# Mutations in a minibinder against HisH

The target was the bacterial imidazole glycerol phosphate synthase subunit HisH.

Target sequence: MITILSYGSGNVNAIANIFSKEGIPFEIAGNANSLANASKVVLPGVGAFDQTMDLLNESGMRETLDQLVLSERIPVLGVCVGMQVMAKRSDEGIASGLGWIDAVVKQMDTSSLDAKPYLPHMGWNSIHQRQPHRILDGVDEKRGFYFLHSYCFHSSDPANILTTTVYGQEFCSSVVAGNIFGFQFHPEKSHSNGIRLFKNFAEL

Starting binder sequence: GDQEILEALRKFDFSGIRYSPNPNEIIKAILGSKLDSILILAFKEQGRKFDPSEYTEAEKLYIFRSLFVNNR

This is the structural model for those sequences.
């Protein structure tokens, strides 16, 4: 059963609506007991890095989430700031992240863009696959996905880079580390490409 | 009006909000019901359209923080 974490951040209802319309069985967990039986997890998020970590820590689900992901190694998919909190920290704030991936989050480098405002990176942009993975099967890289962010993920290990995207400079738009997946873009706002990704994740 | 609010926001010191544990609640307290109209006006000044119906409240607050708090 795929479980969407509901901890006070992220587009939970939009993701749930996609799963419902596509016939993907799912649950929404608001506490550790509801989360404990998950076989796959979606970690959504929209907002500030520190507030997202505070909400997750205050939810009572942090320890169970860590056990499922790090010990039981079930698949997890982080969306937008849900991806970013997988890092150790962010220049956006002062809180420690989940630390699942040896990475830091930094403001995007906009020095090569010609026109203001440069941030947030807002709208559709393509992706470039950097390694094969079945989670990307049937995805149209050129059409891409919907982005809404001002900070981006910097992994210390290039093997974690699943896709990159160009917005002035190239940045890591998605990551993989074994069972851990993160998307900087919003599949729930990305129409057929987003639906394809959620179906691929459900089929892992 | 909304233009005067926008001009005040451009000069406001948001440093206390940037690292606050609840930045969205503080922004909502400052703006009240004006979030949509301020974002529309801010984008219009840049020659861009902004349709609030395409975004959740959390996404709009994130956009606000990017424009007024984090990128100044």

All structures and changes in binding described here were predicted by a computational model, and none was measured.

## Y55F

In this model, Y55F appeared to leave the binder no better or worse at binding the target. The binder's Tyr55, in a loop, lay against target Met122 and Tyr146 and hydrogen-bonded to the latter. Phenylalanine gave up that bond but kept both neighbours and reached target Leu148, while binder Phe50 lost contact with Met122. The hydroxyl seemed dispensable, and the starting sequence remained the working design.

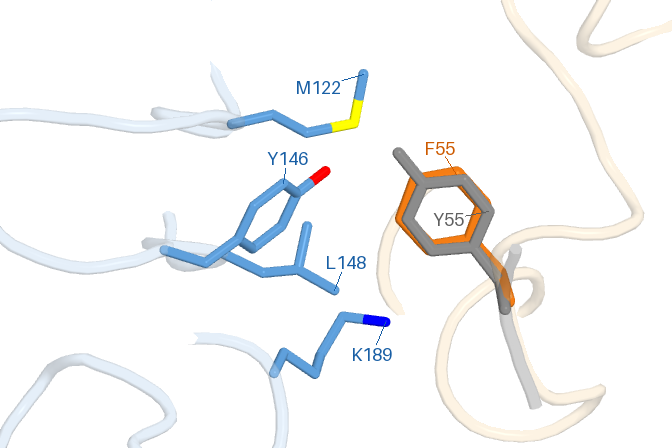
Y55F beside target Met122, Tyr146, Leu148 and Lys189, with the old side chain in gray, the new one in orange and target residues in blue. Throughout, dashed lines are the polar contacts of just the one model drawn; some don't hold up in repeat predictions, and the text doesn't count them.

## S66F

With S66F, the target was predicted to be held more weakly. Ser66, on the binder's fourth helix, rested on target Pro120 and hydrogen-bonded to Ser150. Phenylalanine touched both and reached target Leu119, but could not form the bond. Elsewhere in the binder, Tyr62 and Arg65 gained hydrogen bonds while Arg18, Tyr19 and Ile63 lost contacts, suggesting that the bulky ring disturbed the wider fit. The mutation was dropped.

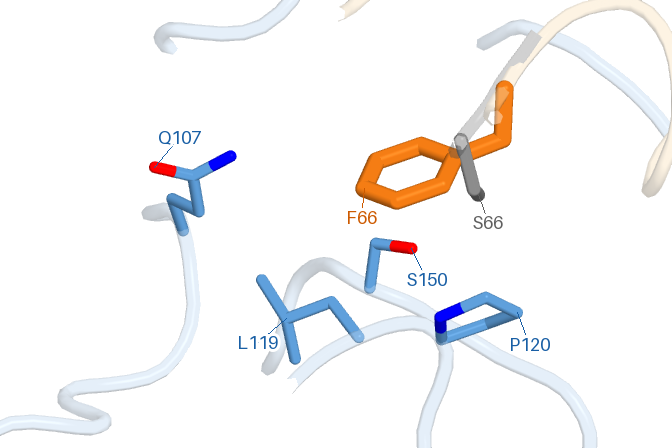
S66F with target Gln107, Leu119, Pro120 and Ser150.

## E59S

In silico, E59S lowered affinity sharply and was discarded. Glu59, also on the binder's fourth helix, had formed a salt bridge with target Lys189, hydrogen-bonded to Asn11 and lain against Val46 and Leu148. With serine, the binder could not be placed reliably on the target. A short, neutral side chain presumably could not replace this charged anchor.

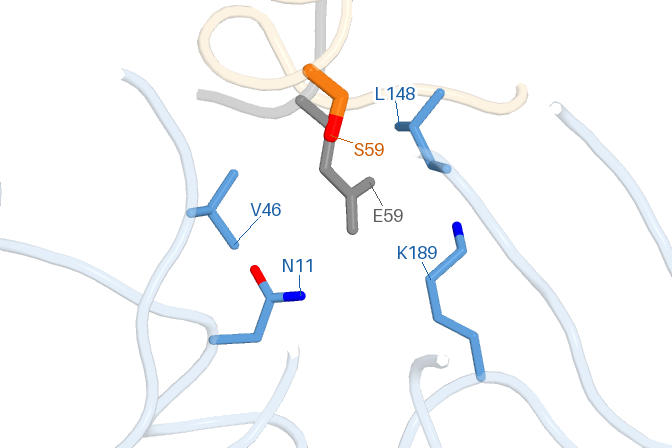
E59S with target Asn11, Val46, Leu148 and Lys189.

## E54D

The E54D mutant performed on par with the working design in the predictions and was not kept. The binder's loop residue Glu54 hydrogen-bonded to target Lys189 through its backbone. Aspartate did the same, which probably explained why shortening the side chain mattered little.

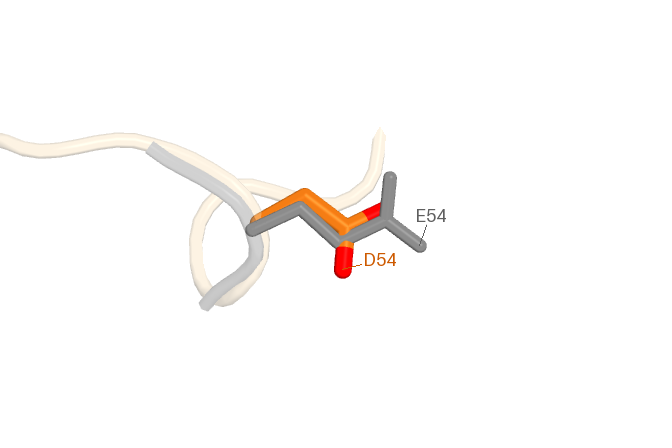
E54D, with no target residue near enough to be drawn.

## N22G

When N22G was introduced, computed binding was essentially unchanged. Asn22, in a binder loop, only grazed target Gln51, and glycine made no lasting contact, so there was apparently little to lose. The working design retained asparagine.

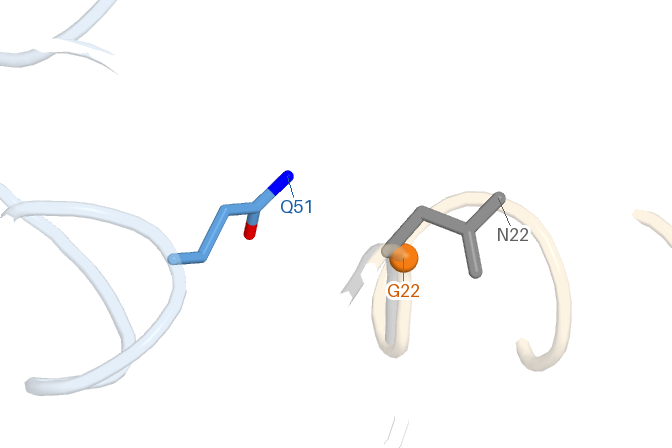
N22G with target Gln51.

## N24D

In this model, N24D appeared to make the binder better at binding the target, and the mutant became the working design. On the binder's second helix, asparagine and aspartate alike merely brushed target Gln51. The mutation added a negative charge with little change in shape, but the contacts did not explain the gain.

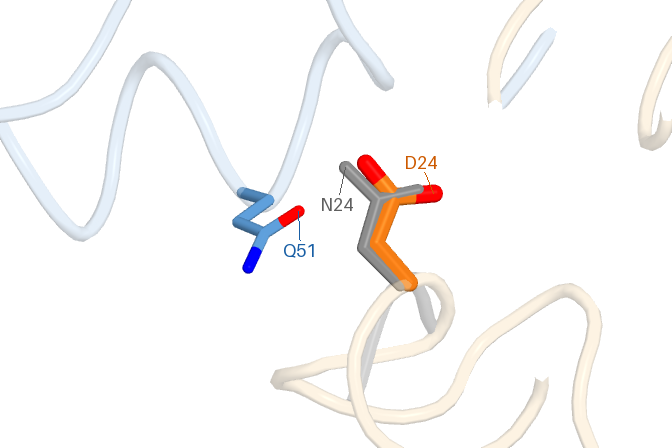
N24D with target Gln51.

## S37A

With S37A, the target was expected to be held about as tightly as before. Neither serine nor alanine at this site on the binder's third helix made persistent contact with the target, consistent with a hydroxyl that played no part in the interface. The mutation was left out.

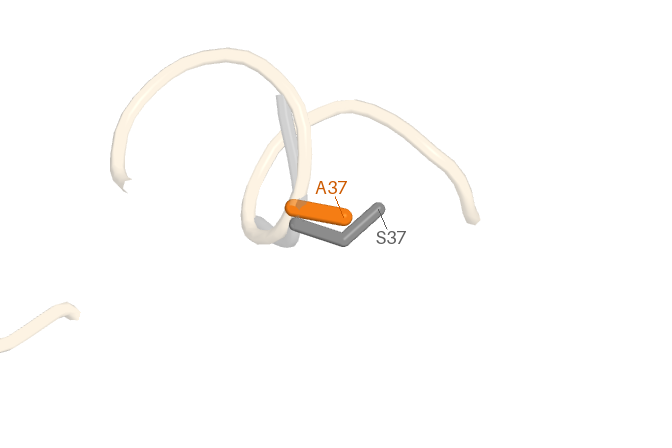
S37A, with no target residue close enough to be shown.

## Q46M+R48V+R65I

In silico, Q46M+R48V+R65I did not appreciably alter affinity and was not carried forward. On the binder's third helix, Met46 kept the contact of Gln46 with target Pro117 and added Lys116. In the following loop, Arg48 had skimmed target Pro117 and Met122, whereas valine skimmed only Pro117. On the fourth helix, Ile65 lost the packing of Arg65 against target Gly47 and Ala48. Gains and losses may have cancelled, although this mutant alone could not separate them.

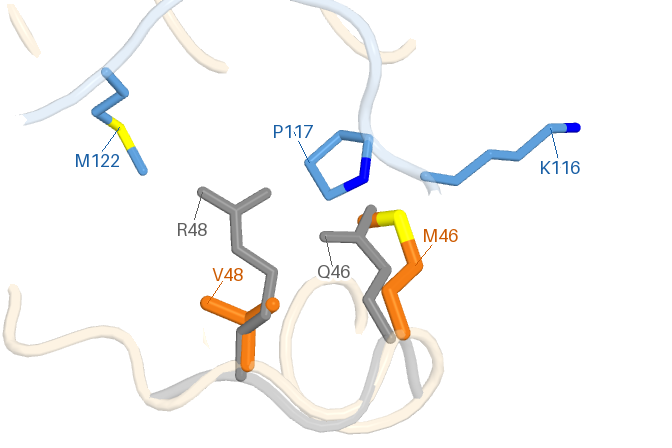
Q46M+R48V with target Lys116, Pro117 and Met122.

## Y55F

Tried again, now alongside Asp24, Y55F performed on par with the working design in the model. The binder's ring again traded its hydrogen bond to target Tyr146 for packing against Leu148, and this time also lost contact with Lys189. Binder Phe50 once more parted from target Met122. The exchange seemed even, and tyrosine stayed.

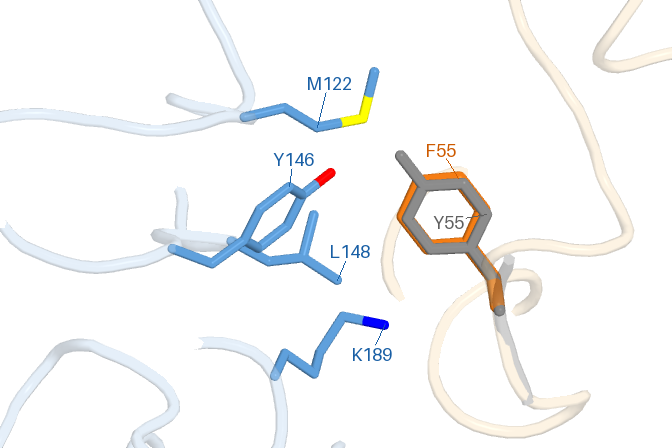
Y55F with target Met122, Tyr146, Leu148 and Lys189.

## E59D

When E59D was introduced, predicted binding was greatly weakened, and the mutant was rejected. Aspartate preserved the salt bridge to target Lys189 and the contact with Leu148, but lost the hydrogen bond to Asn11 and the packing against Lys189. Other contacts shifted too, with binder Ala58 leaving target Val46. Together with E59S, this suggested that the site needed the reach of glutamate, and that charge alone was insufficient.

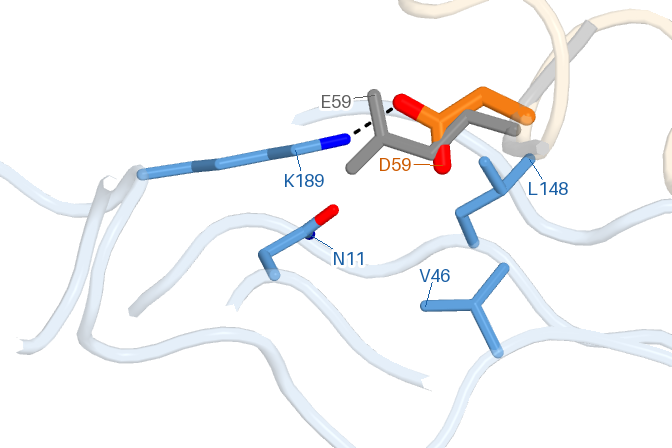
E59D with target Asn11, Val46, Leu148 and Lys189.

## E54W

In this model, E54W appeared neither to help nor to hinder binding, and it was not adopted. Tryptophan kept the backbone bond to target Lys189, spread over Tyr146, Lys189 and His191, and hydrogen-bonded to Tyr146. These extra contacts brought no evident benefit. As with E54D, the backbone seemed to matter more than the side chain.

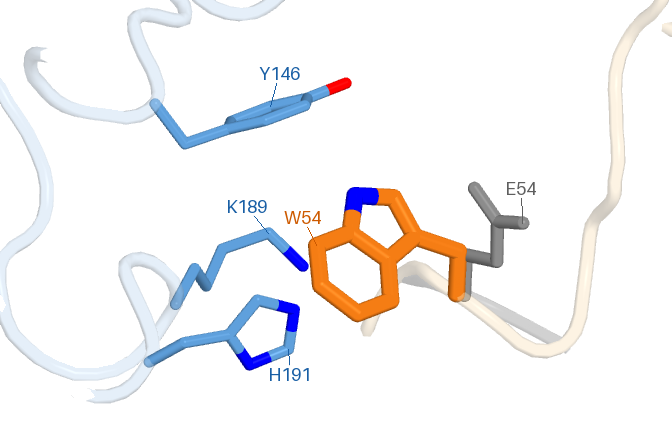
E54W with target Tyr146, Lys189 and His191.

## S66N

With S66N, the predicted hold on the target was weaker, so serine was retained. Asparagine still touched target Pro120 and hydrogen-bonded to Ser150, and binder Thr56 gained a bond to target Asn11. The contacts therefore did not account for the decline. Since phenylalanine had also fared worse, the site may have suited only a small residue.

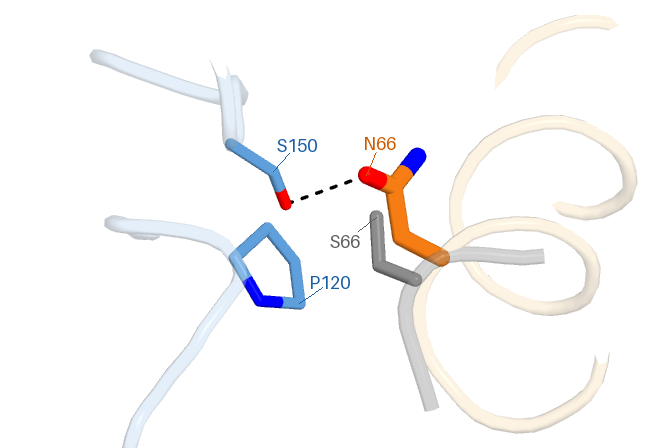
S66N with target Pro120 and Ser150.

## A58R

In silico, A58R lowered affinity and was set aside. Ala58, on the binder's fourth helix, sat against target Val46. Arginine kept that contact and added a hydrogen bond to the backbone of target Gly8. No lost contact explained the result, though confining a long, charged side chain may have cost more than the bond returned.

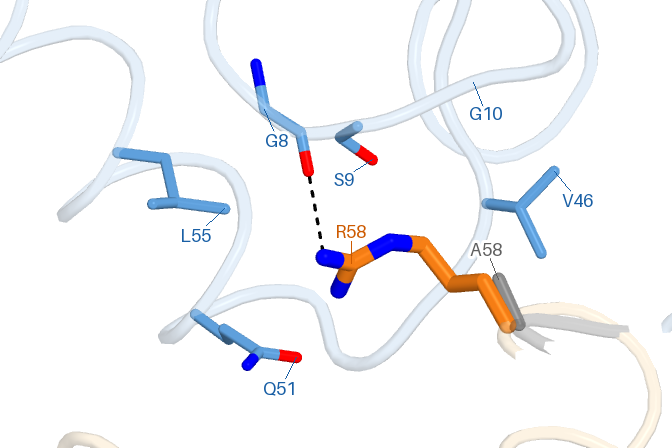
A58R with target Gly8, Ser9, Gly10, Val46, Gln51 and Leu55.

## R65I

On its own, R65I performed worse than the working design in the predictions and was dropped. Binder Arg65 had lain along target Gly47 and Ala48, which the shorter, branched isoleucine no longer engaged. Binder Arg18 also lost its hydrogen bond to target Tyr151. By inference, Q46M, R48V or both had offset this cost in the earlier triple mutant.

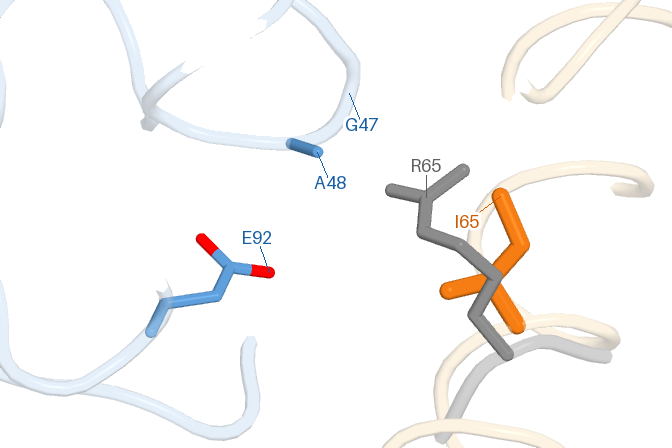
R65I with target Gly47, Ala48 and Glu92.

## G16E+Y19N+F43M

When G16E+Y19N+F43M was introduced, modelled binding improved, and all three mutations entered the working design. The binder's loop position 16 made no stable contact before or after, and Asn19 gave up the contact of Tyr19 with target Gly93. On the third helix, Met43 lay against target Met122 as phenylalanine had.

Elsewhere, binder Arg48 gained a hydrogen bond to the backbone of target Pro120, and binder Tyr55 shifted its packing from target Met122 to Leu148. Binder Phe50 left Met122, and binder Arg18 lost its bond to target Tyr151. Flexible methionine may have let this region settle differently, but no single mutation could be credited.

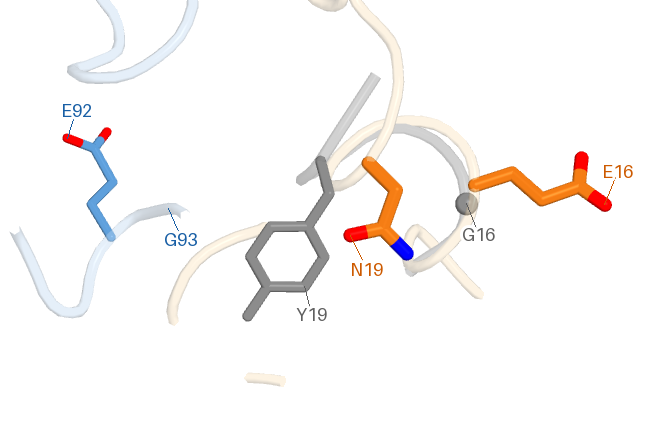
G16E+Y19N with target Glu92 and Gly93.

## Y62F

In this model, Y62F appeared to leave the binder worse at binding the target, and it was not kept. Tyr62, on the binder's fourth helix, nestled against target Gly47, Leu148 and His149 and hydrogen-bonded to the backbone of Ser150. Phenylalanine lost that bond and exchanged Gly47 for target Pro120. Unlike the hydroxyl of binder Tyr55, this one seemed important, perhaps because it fixed the position of the ring.

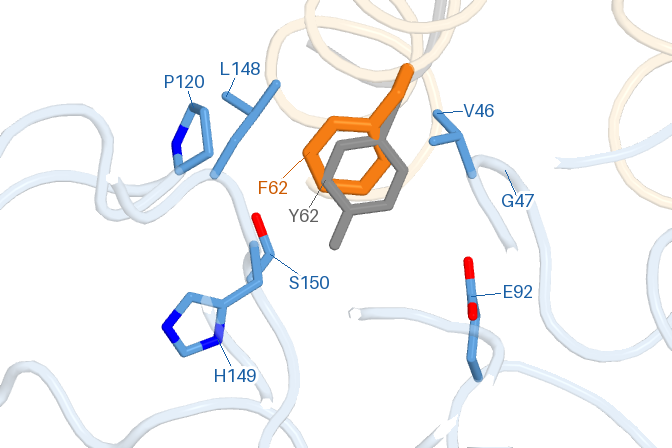
Y62F with target Val46, Gly47, Glu92, Pro120, Leu148, His149 and Ser150.

## R48I+Y62S+S66Y

With R48I+Y62S+S66Y, the target was predicted to be held far more weakly, and the mutant was discarded. The three replaced binder residues had all supplied hydrogen bonds, Arg48 to target Pro120 and the other two to target Ser150. No reliable bound arrangement emerged, so new contacts could not be assigned. Removing the ring at position 62 and enlarging position 66 were plausible causes, given the earlier mutants, but the individual effects were not isolated.

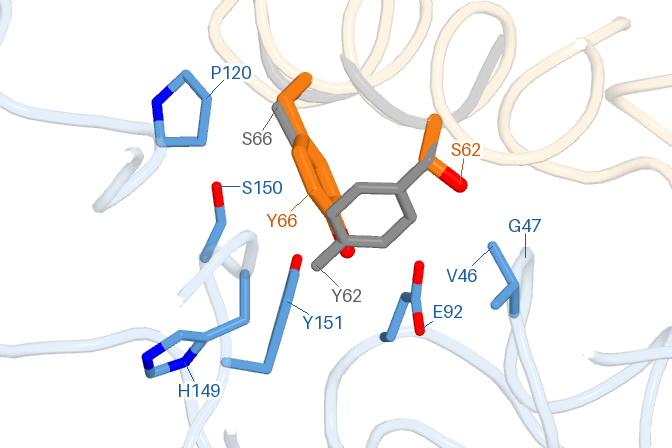
Y62S+S66Y with target Val46, Gly47, Glu92, Pro120, His149, Ser150 and Tyr151.

## P23L

In silico, P23L raised affinity and joined the working design. Pro23, on the binder's second helix, had only grazed target Gln51, and leucine made no sustained contact. New hydrogen bonds appeared elsewhere, from binder Asp24 to target Gln51, from binder Asn70 to target Glu92, and from binder Arg18 to the Glu92 backbone. Because proline restricts backbone geometry, its replacement may have helped indirectly by letting these groups reach their partners.

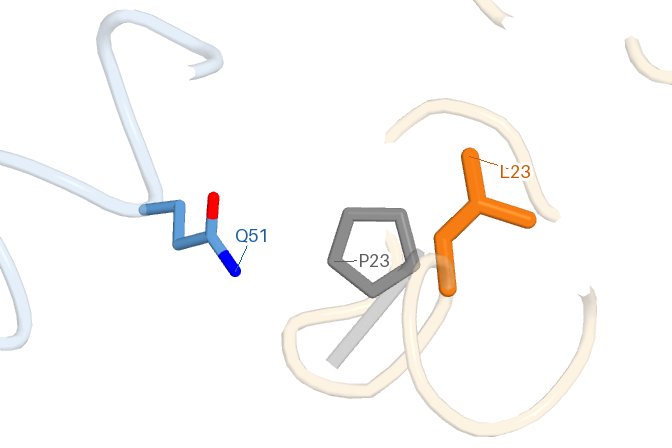
P23L with target Gln51.

## The final design and what the target favored

The best design carried G16E+Y19N+P23L+N24D+F43M. It was predicted to bind far better than the starting design, and its interface was modelled with confidence.

Final binder sequence: GDQEILEALRKFDFSEIRNSPNLDEIIKAILGSKLDSILILAMKEQGRKFDPSEYTEAEKLYIFRSLFVNNR

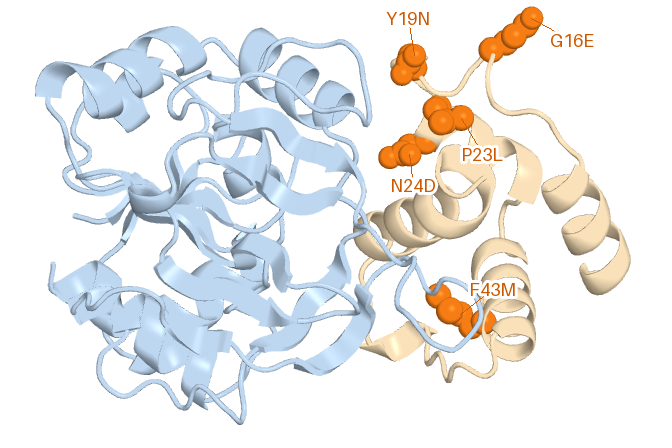
The whole final complex, with the target in pale blue, the binder in pale orange and side chains that differ from the start as orange spheres.

The predictions favored an interface carried by the binder's fourth helix. Position 59 called for glutamate, long enough to engage both Asn11 and Lys189 of the target. Position 62 called for tyrosine, with its ring against target Leu148 and His149 and its hydroxyl bonded to the Ser150 backbone. Small residues were preferred at binder positions 58 and 66, alanine against target Val46 and serine against Pro120 and Ser150, while arginine suited position 65 beside target Ala48.

Outside this helix, the predictions allowed more freedom. Binder position 54 tolerated different side chains while keeping its backbone bond, and position 55 accepted tyrosine or phenylalanine. The gains came from aspartate at 24, leucine at 23 and the combination of Glu16, Asn19 and Met43, mostly residues with little direct contact. The changes to avoid were shortening Glu59, removing the Tyr62 hydroxyl, enlarging Ala58 or Ser66, and replacing Arg65 alone with isoleucine. Added contacts did not by themselves signal tighter predicted binding.